# Reshaping a Small Binder Against an Integrase Catalytic Domain

## The target and the starting design

The target is an integrase catalytic domain-containing protein from Sphingopyxis; the sequence used may be one domain of it. Integrase catalytic domains carry out the chemistry that inserts mobile DNA into a genome.

Target: MSRDFKTDTSFVVALDVYARRGQPPILIVVDRGTSDYSIYELGDDMTGEIIAAIEQEIEAAGECPVAIETDNAICFSDDALHAWLEAKGIEHRYRQPAAIVEALIRQHSMNWGAK

The site combines a strand region (Ile26 to Val30 and Ser35 to Glu41) with a helix running from Ile100 to Ser109. Greasy residues such as Ile28, Ile39 and Leu104 sit among acidic ones such as Asp16, Asp36 and Glu57.

The binder has 69 residues: an arginine-rich N-terminal loop, a short strand and three helices.

Starting design: QRRRRRKFKLGSEDSIEAFFEFIERRFSKAGNPEFAEKVIRALRALESAGLDDELRLAMVLFAAFMRFQ

This is the structural model for those sequences.
């Protein structure tokens, strides 16, 4: 077993959305292979904005991801998103939220904000 | 609306201990050291369980949270 102890060496991105007090939510897109990440502000059309973000990731990478990984948040359950993913041949994988992400979503509304 | 793509790396500060010290300092100065303790405990639990991919994802997501919350 060389260096493949748990890796999917395919192109996979993890998505998560963070709400912010008084500001648009942000979408975090993580390349699971590299741990690089991108940030997008989401407008009122959350599904359309999520699709547009994935399209920008495809353009930047020059290839479609084989899958996106999300938690069970409502913003990732929209039929229009699923239809778009299917048309592109992108699998939608569900992950349990990491414990820290759950703690952030449920316990904290602090505007960490400004830097 | 323009889709602002901002690319980031989990940078050279990605030693787990340096990351924990950063969390502790940020939230202590914000007056919420208890939140930092909860976060660090959760990350250490992933580390202790050998869940390296989950730990790495959690660190990236929390780094993004700290940058833009």
């Amino acid at each position: 077993m060389s260096r493949d102890f748990k890796t999917d060496t395919s192109f996979v991105v993890a998505l998560d959305v963070y709400a912010r007090r008084g500001q648009p939510p942000i979408l975090i897109v993580v390349d699971r292979g590299t741990s690089d990440y991108s940030i997008y502000e989401l407008g009122d059309d959350m599904t359309g904005e999520i699709i547009a973000a994935i399209e920008q990731e495809i353009e930047a990478a020059g290839e479609c991801p084989v899958a996106i990984e999300t938690d069970n948040a409502i913003c990732f359950s929209d039929d229009a998103l699923h239809a778009w993913l299917e048309a592109k041949g992108i699998e939608h994988r569900y992950r349990q939220p990491a414990a820290i992400v759950e703690a952030l979503i449920r316990q904290h509304s602090m505007n960490w904000g400004a830097k | 609306q323009r889709r602002r793509r901002r690319k980031f790396k989990l940078g050279s500060e990605d030693s787990i201990e340096a990351f924990f010290e950063f969390i502790e300092r940020r939230f202590s100065k914000a007056g919420n050291p208890e939140f930092a303790e909860k976060v660090i405990r959760a990350l250490r639990a992933l580390e202790s369980a050998g869940l390296d991919d989950e730990l790495r994802l959690a660190m990236v997501l929390f780094a993004a949270f700290m940058r833009f919350q």

At the start, the binder's strand paired with the target's strand region, while helices 2 and 3 covered the greasy surface. The structures described here, and every gain or loss in binding, were computed; none was measured. Each trial changed four binder residues of the best design so far, called the parent sequence. Mutated residues are always the binder's, and the partners they touch are the target's.

## The first strand and the core of helix 3

Trial 1 tested K7R/L10Y/L61I/A64F. In the strand, Lys7 packed against Asp36, and Leu10, just after it, brushed Ser35. In helix 3, Leu61 packed against Ile28 and its backbone hydrogen-bonded to Tyr18, while Ala64 lay against Ile28 and Tyr37. The calculation strongly disfavored the set, so the parent sequence stayed unchanged. The model was too uncertain to show the new contacts. Phe64 is far bulkier than alanine and may have crowded the interface.

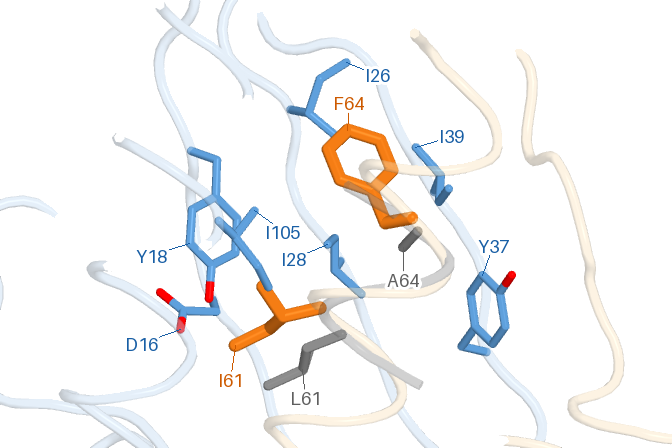
L61I and A64F near the target's Tyr18, Ile28 and Tyr37, with the old side chains in gray, the new ones in orange and the target's residues in blue. These views use one predicted model apiece and draw its polar contacts as dashes; only those that persist from model to model count as bonds in the text.

Trial 2 tested K7I/L10F/L43V/F68Y. Lys7 and Leu10 had the contacts just described, Leu43 in helix 2 had no lasting partner, and Phe68 in helix 3 packed against Ile26 and Ile39. The modelled interaction got weaker, and the mutations were dropped. Ile7 now packed against Tyr37, Phe10 still only brushed Ser35, and Val43 grazed Val101. Tyr68 kept its old packing and added a hydrogen bond to Glu41. However, the whole pose shifted and Leu61 lost its backbone bond to Tyr18, so the contacts do not single out a cause.

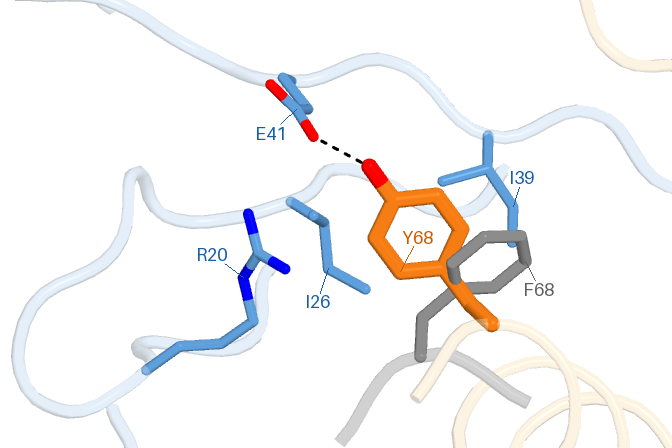
F68Y near the target's Ile26, Ile39 and Glu41.

Trial 3 tested R3M/R5K/F8H/L57I. Arg3 lightly touched Tyr40 and Gln56. Arg5 packed against Tyr40, hydrogen-bonded to it and formed a salt bridge with Glu57. Phe8 paired with Tyr37 through its backbone and packed against Tyr37 and Ile39, and Leu57 covered Ala14, Val30, Arg32 and Arg95. The combination was predicted to be damaging, and the parent sequence was kept. No dependable arrangement emerged, leaving the reason open.

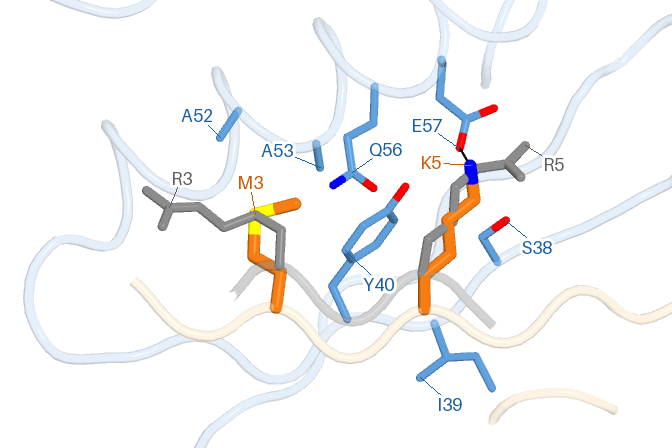
R3M and R5K near the target's Tyr40, Gln56 and Glu57.

## The far end of helix 3

Trial 4 tested F8G/K9R/F65Y/R67H. Phe8 had the pairing and packing described above, and Lys9 formed a salt bridge with Asp36. Phe65 packed against Tyr18 and His108, and Arg67 hydrogen-bonded to Tyr37. The calculation strongly favored this set, and all four mutations were carried into a new parent sequence. Gly8 kept the backbone pairing without the side-chain packing, while Arg9 kept the salt bridge and also packed against Asp36. Tyr65 reached Ile105, His108, Ser109 and Trp112, with hydrogen bonds to His108 and the backbone of Ser109. His67 kept its bond to Tyr37 and packed there too. Tyrosine's hydroxyl, added to an aromatic ring, probably suited this mixed surface, though the four changes were not separated.

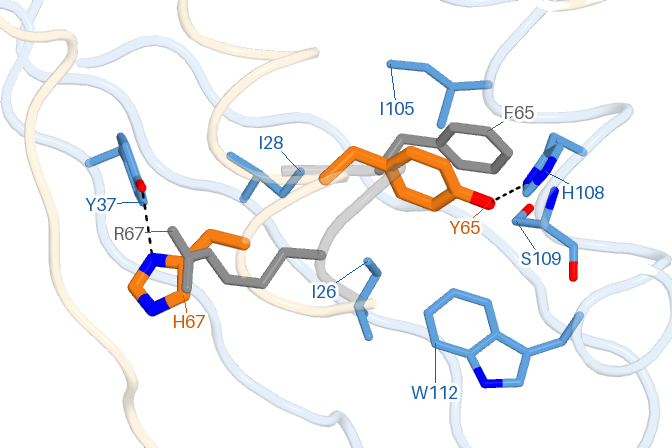
F65Y and R67H near the target's Tyr37, His108, Ser109 and Trp112.

Trial 5 tested R5S/F27L/E54W/H67W. Arg5 held Tyr40, Gln56 and Glu57, and Phe27 in helix 1 touched His108 lightly. Glu54 formed a salt bridge with Arg95, and His67 bonded to and packed against Tyr37. The set was predicted to be severely damaging and was not kept. The new contacts could not be read with confidence. Ser5 and Trp54 both lacked the charge behind a former salt bridge, which may have contributed.

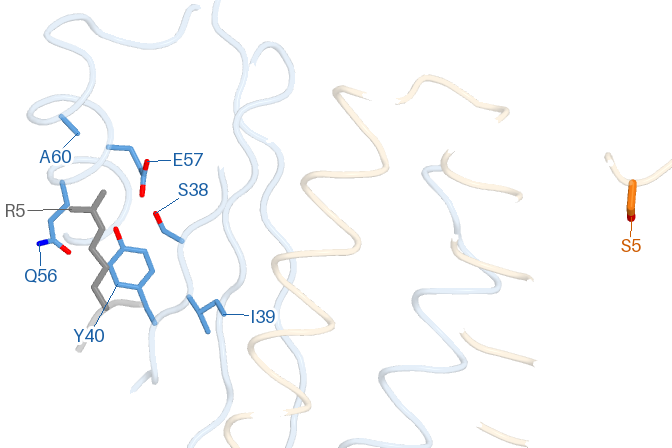
R5S near the target's Tyr40, Gln56 and Glu57, with the variant laid onto the earlier design's pose.

Trial 6 tested G8M/F35K/K38Y/Y65Q. Gly8 paired with Tyr37 through its backbone. In helix 2, Phe35 packed against Leu104 and His108, and Lys38 against Leu104. Tyr65 had the broad contacts gained in trial 4. The modelled interaction became much weaker, so the parent sequence stood. Met8 packed against Tyr37 without the backbone pairing, Lys35 and Tyr38 packed only against His108, and Gln65 packed only against Tyr18. The pose also shifted, and Arg5 lost Tyr40 and Gln56. Glutamine has no aromatic ring, a likely handicap at position 65.

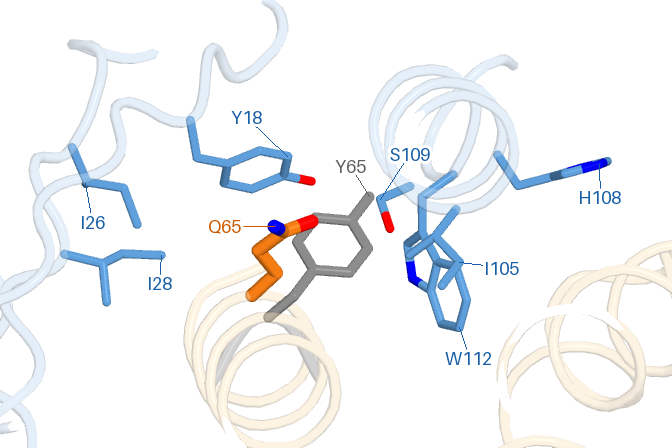
Y65Q near the target's Tyr18, Ile105, His108 and Trp112.

## The middle of helix 3

Trial 7 tested K7H/V60T/L61K/F62M. Lys7 by now only brushed Tyr37 and Ser38. Val60 packed against Val30, Ser35 and Tyr37; Leu61 against Ile28, Val30 and Glu102; and Phe62 against Val101 and Ile105. The set was predicted to be advantageous, and all four mutations joined the parent sequence. His7 packed against Asp36 and its side chain hydrogen-bonded to the backbone of Tyr37. Thr60 kept its partners, and Met62 kept only Ile105. Lys61 formed salt bridges with Asp16 and Glu102, despite lying near the like-charged Arg95. That pairing of opposite charges plausibly helped, but no trial isolated it.

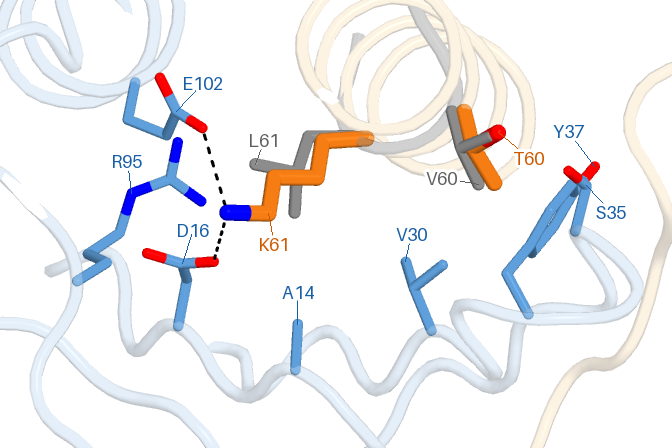
V60T and L61K near the target's Asp16, Val30, Tyr37 and Glu102.

Trial 8 tested R9K/A64L/F68A/Q69K. Arg9 formed a salt bridge with Asp36, and its side chain bonded to the backbone of Thr34. Ala64 packed against Ile28, Tyr37 and Ile39. Phe68 spanned Arg20, Ile26, Ile39, Glu41 and Trp112, and Gln69 packed against Trp112. The calculation heavily disfavored the change, and the parent sequence remained. The model gave no trustworthy view of the replacements. Ala68 is much smaller than phenylalanine and probably could not cover the same surface.

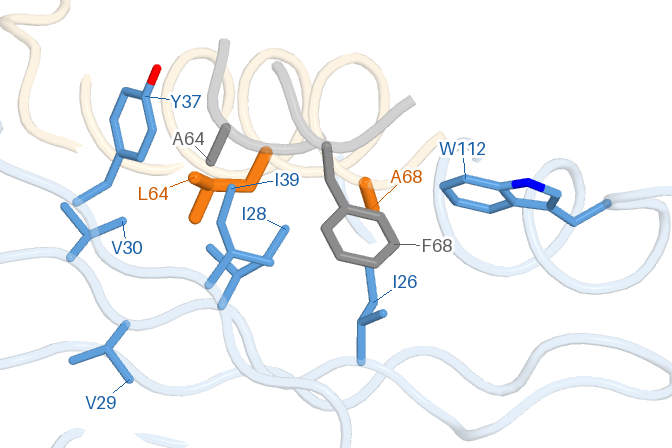
A64L and F68A near the target's Ile26, Ile28, Ile39 and Trp112, with the variant laid onto the earlier design's pose.

Trial 9 tested R4E/H7Q/A42V/A64M. Arg4 brushed Ile39, Tyr40 and Glu41; His7 and Ala64 kept the contacts already described; and Ala42 in helix 2 packed against Ile100. Together these mutations were expected to hurt binding badly, and none was retained. Their contacts remained unresolved. Glu4 would have placed a negative charge near Glu41, a possible source of repulsion.

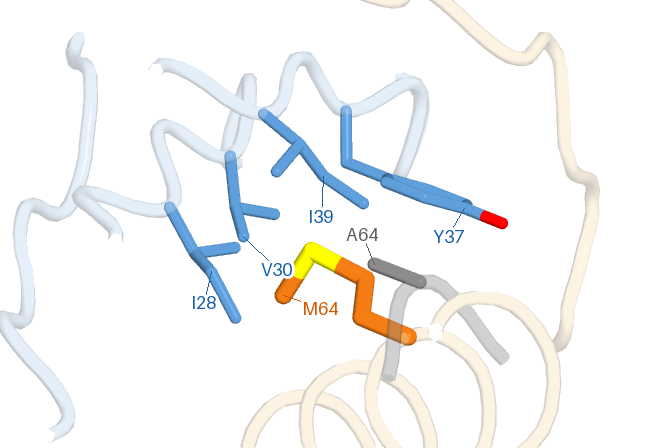
A64M near the target's Ile28, Tyr37 and Ile39.

Trial 10 tested G8F/T60L/A64I/Y65F. Gly8 relied on backbone pairing with Tyr37, Thr60 packed against Val30, Ser35 and Tyr37, and Ala64 nestled against Ile28, Tyr37 and Ile39. Tyr65 combined wide packing with hydrogen bonds to His108 and the backbone of Ser109. The predicted loss was large, and the parent sequence went forward unaltered. Again, no reliable contacts could be assigned. Phe65 lacks the hydroxyl of tyrosine, so losing those hydrogen bonds may be part of the explanation.

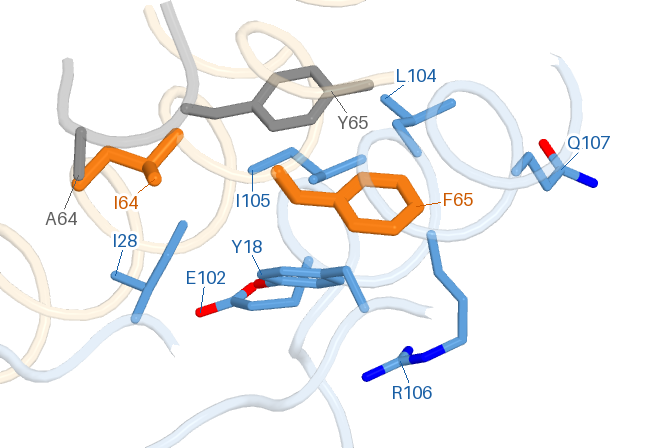
A64I and Y65F near the target's Tyr18, Ile28 and Ile105, with the variant laid onto the earlier design's pose.

## Strand, helix edges and the C-terminal tail

Trial 11 tested R9M/F27P/L57I/Q69E. Arg9 held Thr34 and Asp36, Phe27 packed against His108, Leu57 against Ala14, Val30 and Arg32, and Gln69 against Trp112. The modelled interaction weakened greatly, and the mutations were discarded. Met9 and Pro27 had no lasting partners, Ile57 packed against Arg32 and Pro97, and Glu69 stayed on Trp112. Arg5 also lost Tyr40. Uncharged methionine cannot form a salt bridge with Asp36, which probably mattered.

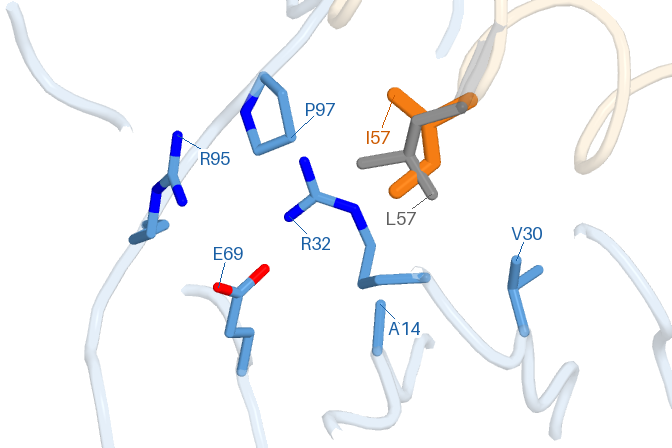
L57I near the target's Ala14, Val30, Arg32 and Pro97.

Trial 12 tested R3N/R4L/R9K/A64R. Arg3 now packed against Glu49 and formed a salt bridge with it. Arg4 made only light contacts, while Arg9 and Ala64 were engaged as before. This set was predicted to be highly damaging, and the parent sequence survived intact. The model did not settle the new contacts. Asn3 has no charge to offer Glu49, one plausible cost.

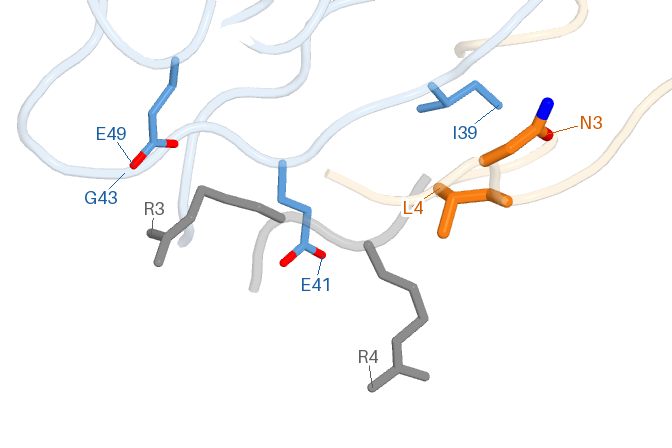
R3N and R4L near the target's Ile39, Glu41 and Glu49, with the variant laid onto the earlier design's pose.

Trial 13 tested L43I/L57M/A63R/Q69R. Leu43 packed against Val101, Leu57 against Ala14, Val30 and Arg32, and Gln69 against Trp112; Ala63 only grazed Tyr37. The calculation disfavored the set, and it was not adopted. Ile43 barely reached Val101, and Met57 lost Ala14. Arg63 packed against Tyr37, while Arg69 packed against His108 and Trp112 and its side chain bonded to the backbones of Trp112 and Ala114. Elsewhere, Arg5 lost its salt bridge with Glu57. With gains and losses mixed, the contacts do not settle the cause.

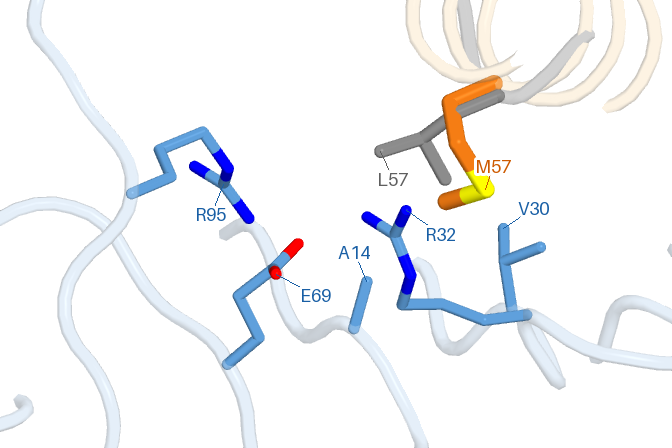
L57M near the target's Ala14, Val30 and Arg32.

Trial 14 tested G8Y/R9T/F35T/A64I. Gly8, Arg9 and Ala64 had their established contacts, and Phe35 packed against Leu104, Ile105 and His108. The prediction was strongly unfavorable, leaving the parent sequence in place. No new contact could be trusted. Thr35 is smaller and lacks an aromatic ring, so it may have covered the target's helix poorly.

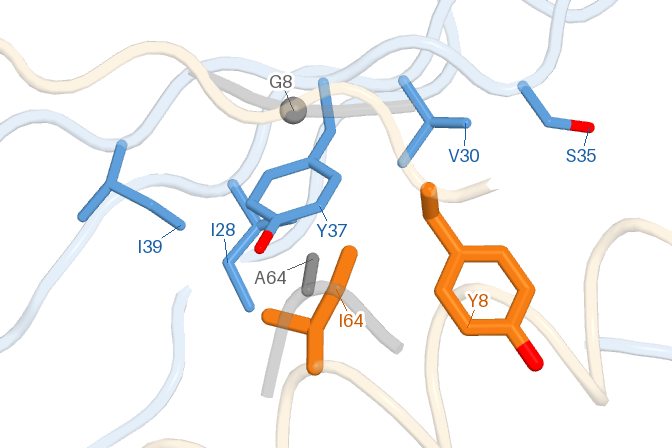
G8Y and A64I near the target's Ile28, Tyr37 and Ile39.

## The N-terminal loop, helix 2 and the strand

Trial 15 tested R2M/R3I/R4F/E54D. Arg2 had no lasting partner, Arg3 held Glu49, Arg4 made light contacts and Glu54 brushed Arg32. The mutations were expected to hurt substantially, and the parent sequence was retained. Met2 packed against Ser38 and Tyr40. Ile3 and Phe4 each paired with Ile39 through their backbones and packed nearby, and Asp54 formed a salt bridge with Arg32. Arg5, however, lost Ser38 and Tyr40. Removing three positive charges near an acidic rim may have outweighed the new greasy contacts.

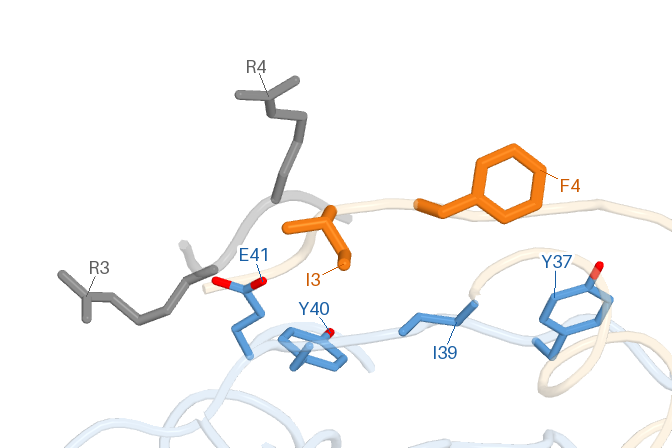
R3I and R4F near the target's Tyr37, Ile39 and Glu41, with the old binder laid onto the new pose.

Trial 16 tested R2H/K38I/V39T/A64F. Arg2 had no lasting partner, Lys38 and Val39 packed against Leu104, and Ala64 held its usual place. The set was judged much worse by the calculation, and nothing was carried forward. The resulting contacts were unclear. As in trial 1, the bulk of Phe64 was a possible problem.

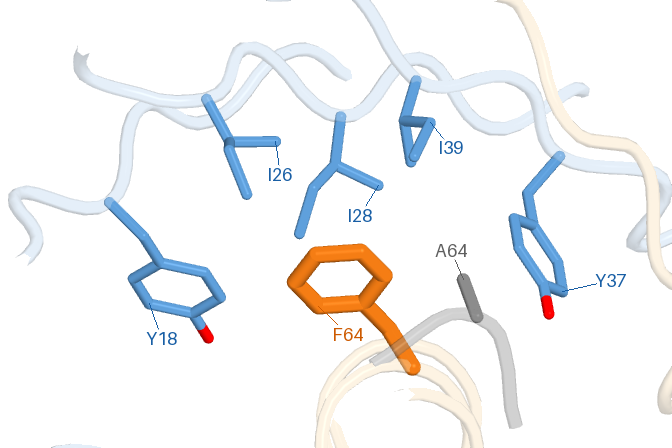
A64F near the target's Ile28, Tyr37 and Ile39.

Trial 17 tested L10M/V39A/D53P/R56K. Leu10 paired with Ser35 through its backbone, Val39 packed against Leu104, and Asp53 and Arg56 in helix 3 only brushed Arg32 and Ser35. A severe loss was predicted, so the parent sequence held. The model offered no firm contacts for the replacements. Ala39 has less greasy surface than valine, which may have thinned the packing on Leu104.

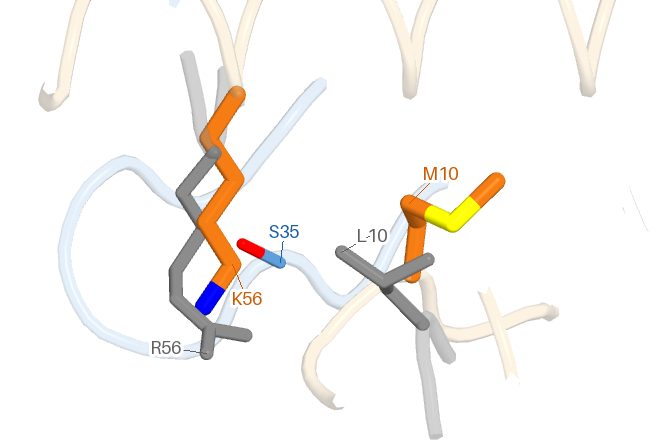
L10M and R56K near the target's Ser35.

Trial 18 tested G8N/R9K/D53S/A58L. Gly8 paired with Tyr37, Arg9 held Thr34 and Asp36, Asp53 brushed Arg32, and Ala58 in helix 3 packed against Val101. The modelled interaction became far weaker, and the mutations were rejected. Asn8 only grazed Asp36, and Lys9 had no lasting partner. Ser53 hydrogen-bonded to Arg32, and Leu58 packed against Ala99, Val101 and Glu102. Arg5 lost Ser38 and its bond to Tyr40. Lys9 kept its positive charge but not its contacts, so charge alone was probably insufficient there.

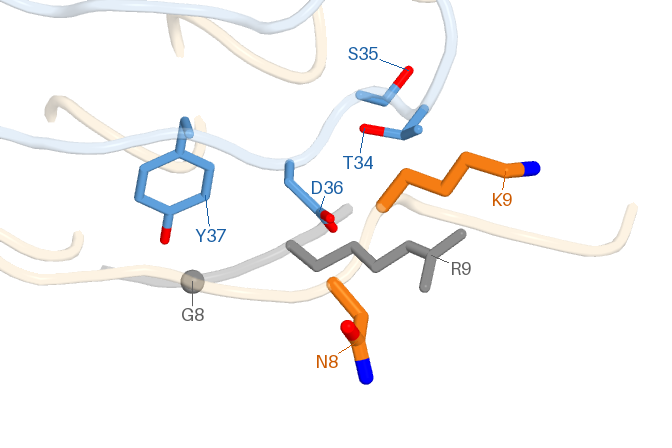
G8N and R9K near the target's Thr34, Asp36 and Tyr37.

## The best design and what this target wants

The best design overall was the one made in trial 7, carrying the mutations from trials 4 and 7. It was predicted to bind far better than the starting design.

Final design: QRRRRRHGRLGSEDSIEAFFEFIERRFSKAGNPEFAEKVIRALRALESAGLDDELRLAMTKMAAYMHFQ

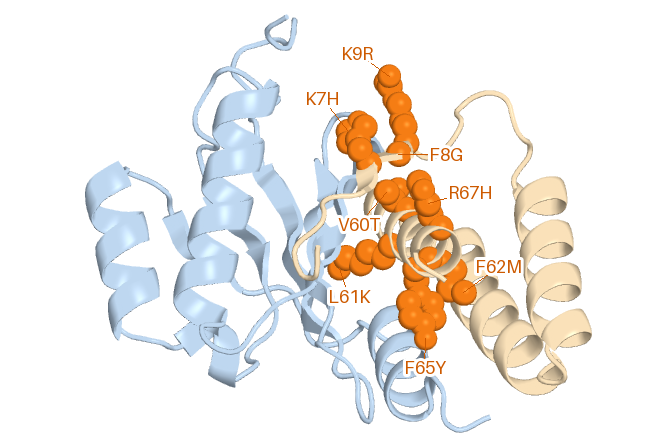
The whole final complex, with the target in pale blue, the binder in pale orange and the side chains that differ from the start as orange spheres.

Because mutations were always tested in fours, these lessons are leanings, not proofs.

In the strand, the predictions favor glycine at position 8, where backbone pairing with Tyr37 carries the contact; Met, Phe, Tyr and Asn all appeared in losing sets. They favor arginine at 9, facing Asp36 and Thr34. Lysine, methionine and threonine there never accompanied a gain. Histidine at 7 fits beside Asp36 and Tyr37.

In the N-terminal loop, positive charge at positions 3 and 5 suits Glu49 and Glu57. Even lysine at 5 came with a loss, so arginine is the safer choice.

In helix 3, the predictions favor a small alanine at 64: Phe, Leu, Met, Ile and Arg all failed in company. Tyrosine at 65 offers both a ring and a hydroxyl to His108 and Ser109, and Lys61 answers Asp16 and Glu102. Leucine at 57 and a large aromatic at 68 cover greasy surface. In helix 2, Phe35 and Val39 do the same against Leu104.

What to avoid, on these predictions, is bulk at position 64, lost positive charge opposite the target's acids, and new contacts bought at the expense of Arg5 or the strand pairing.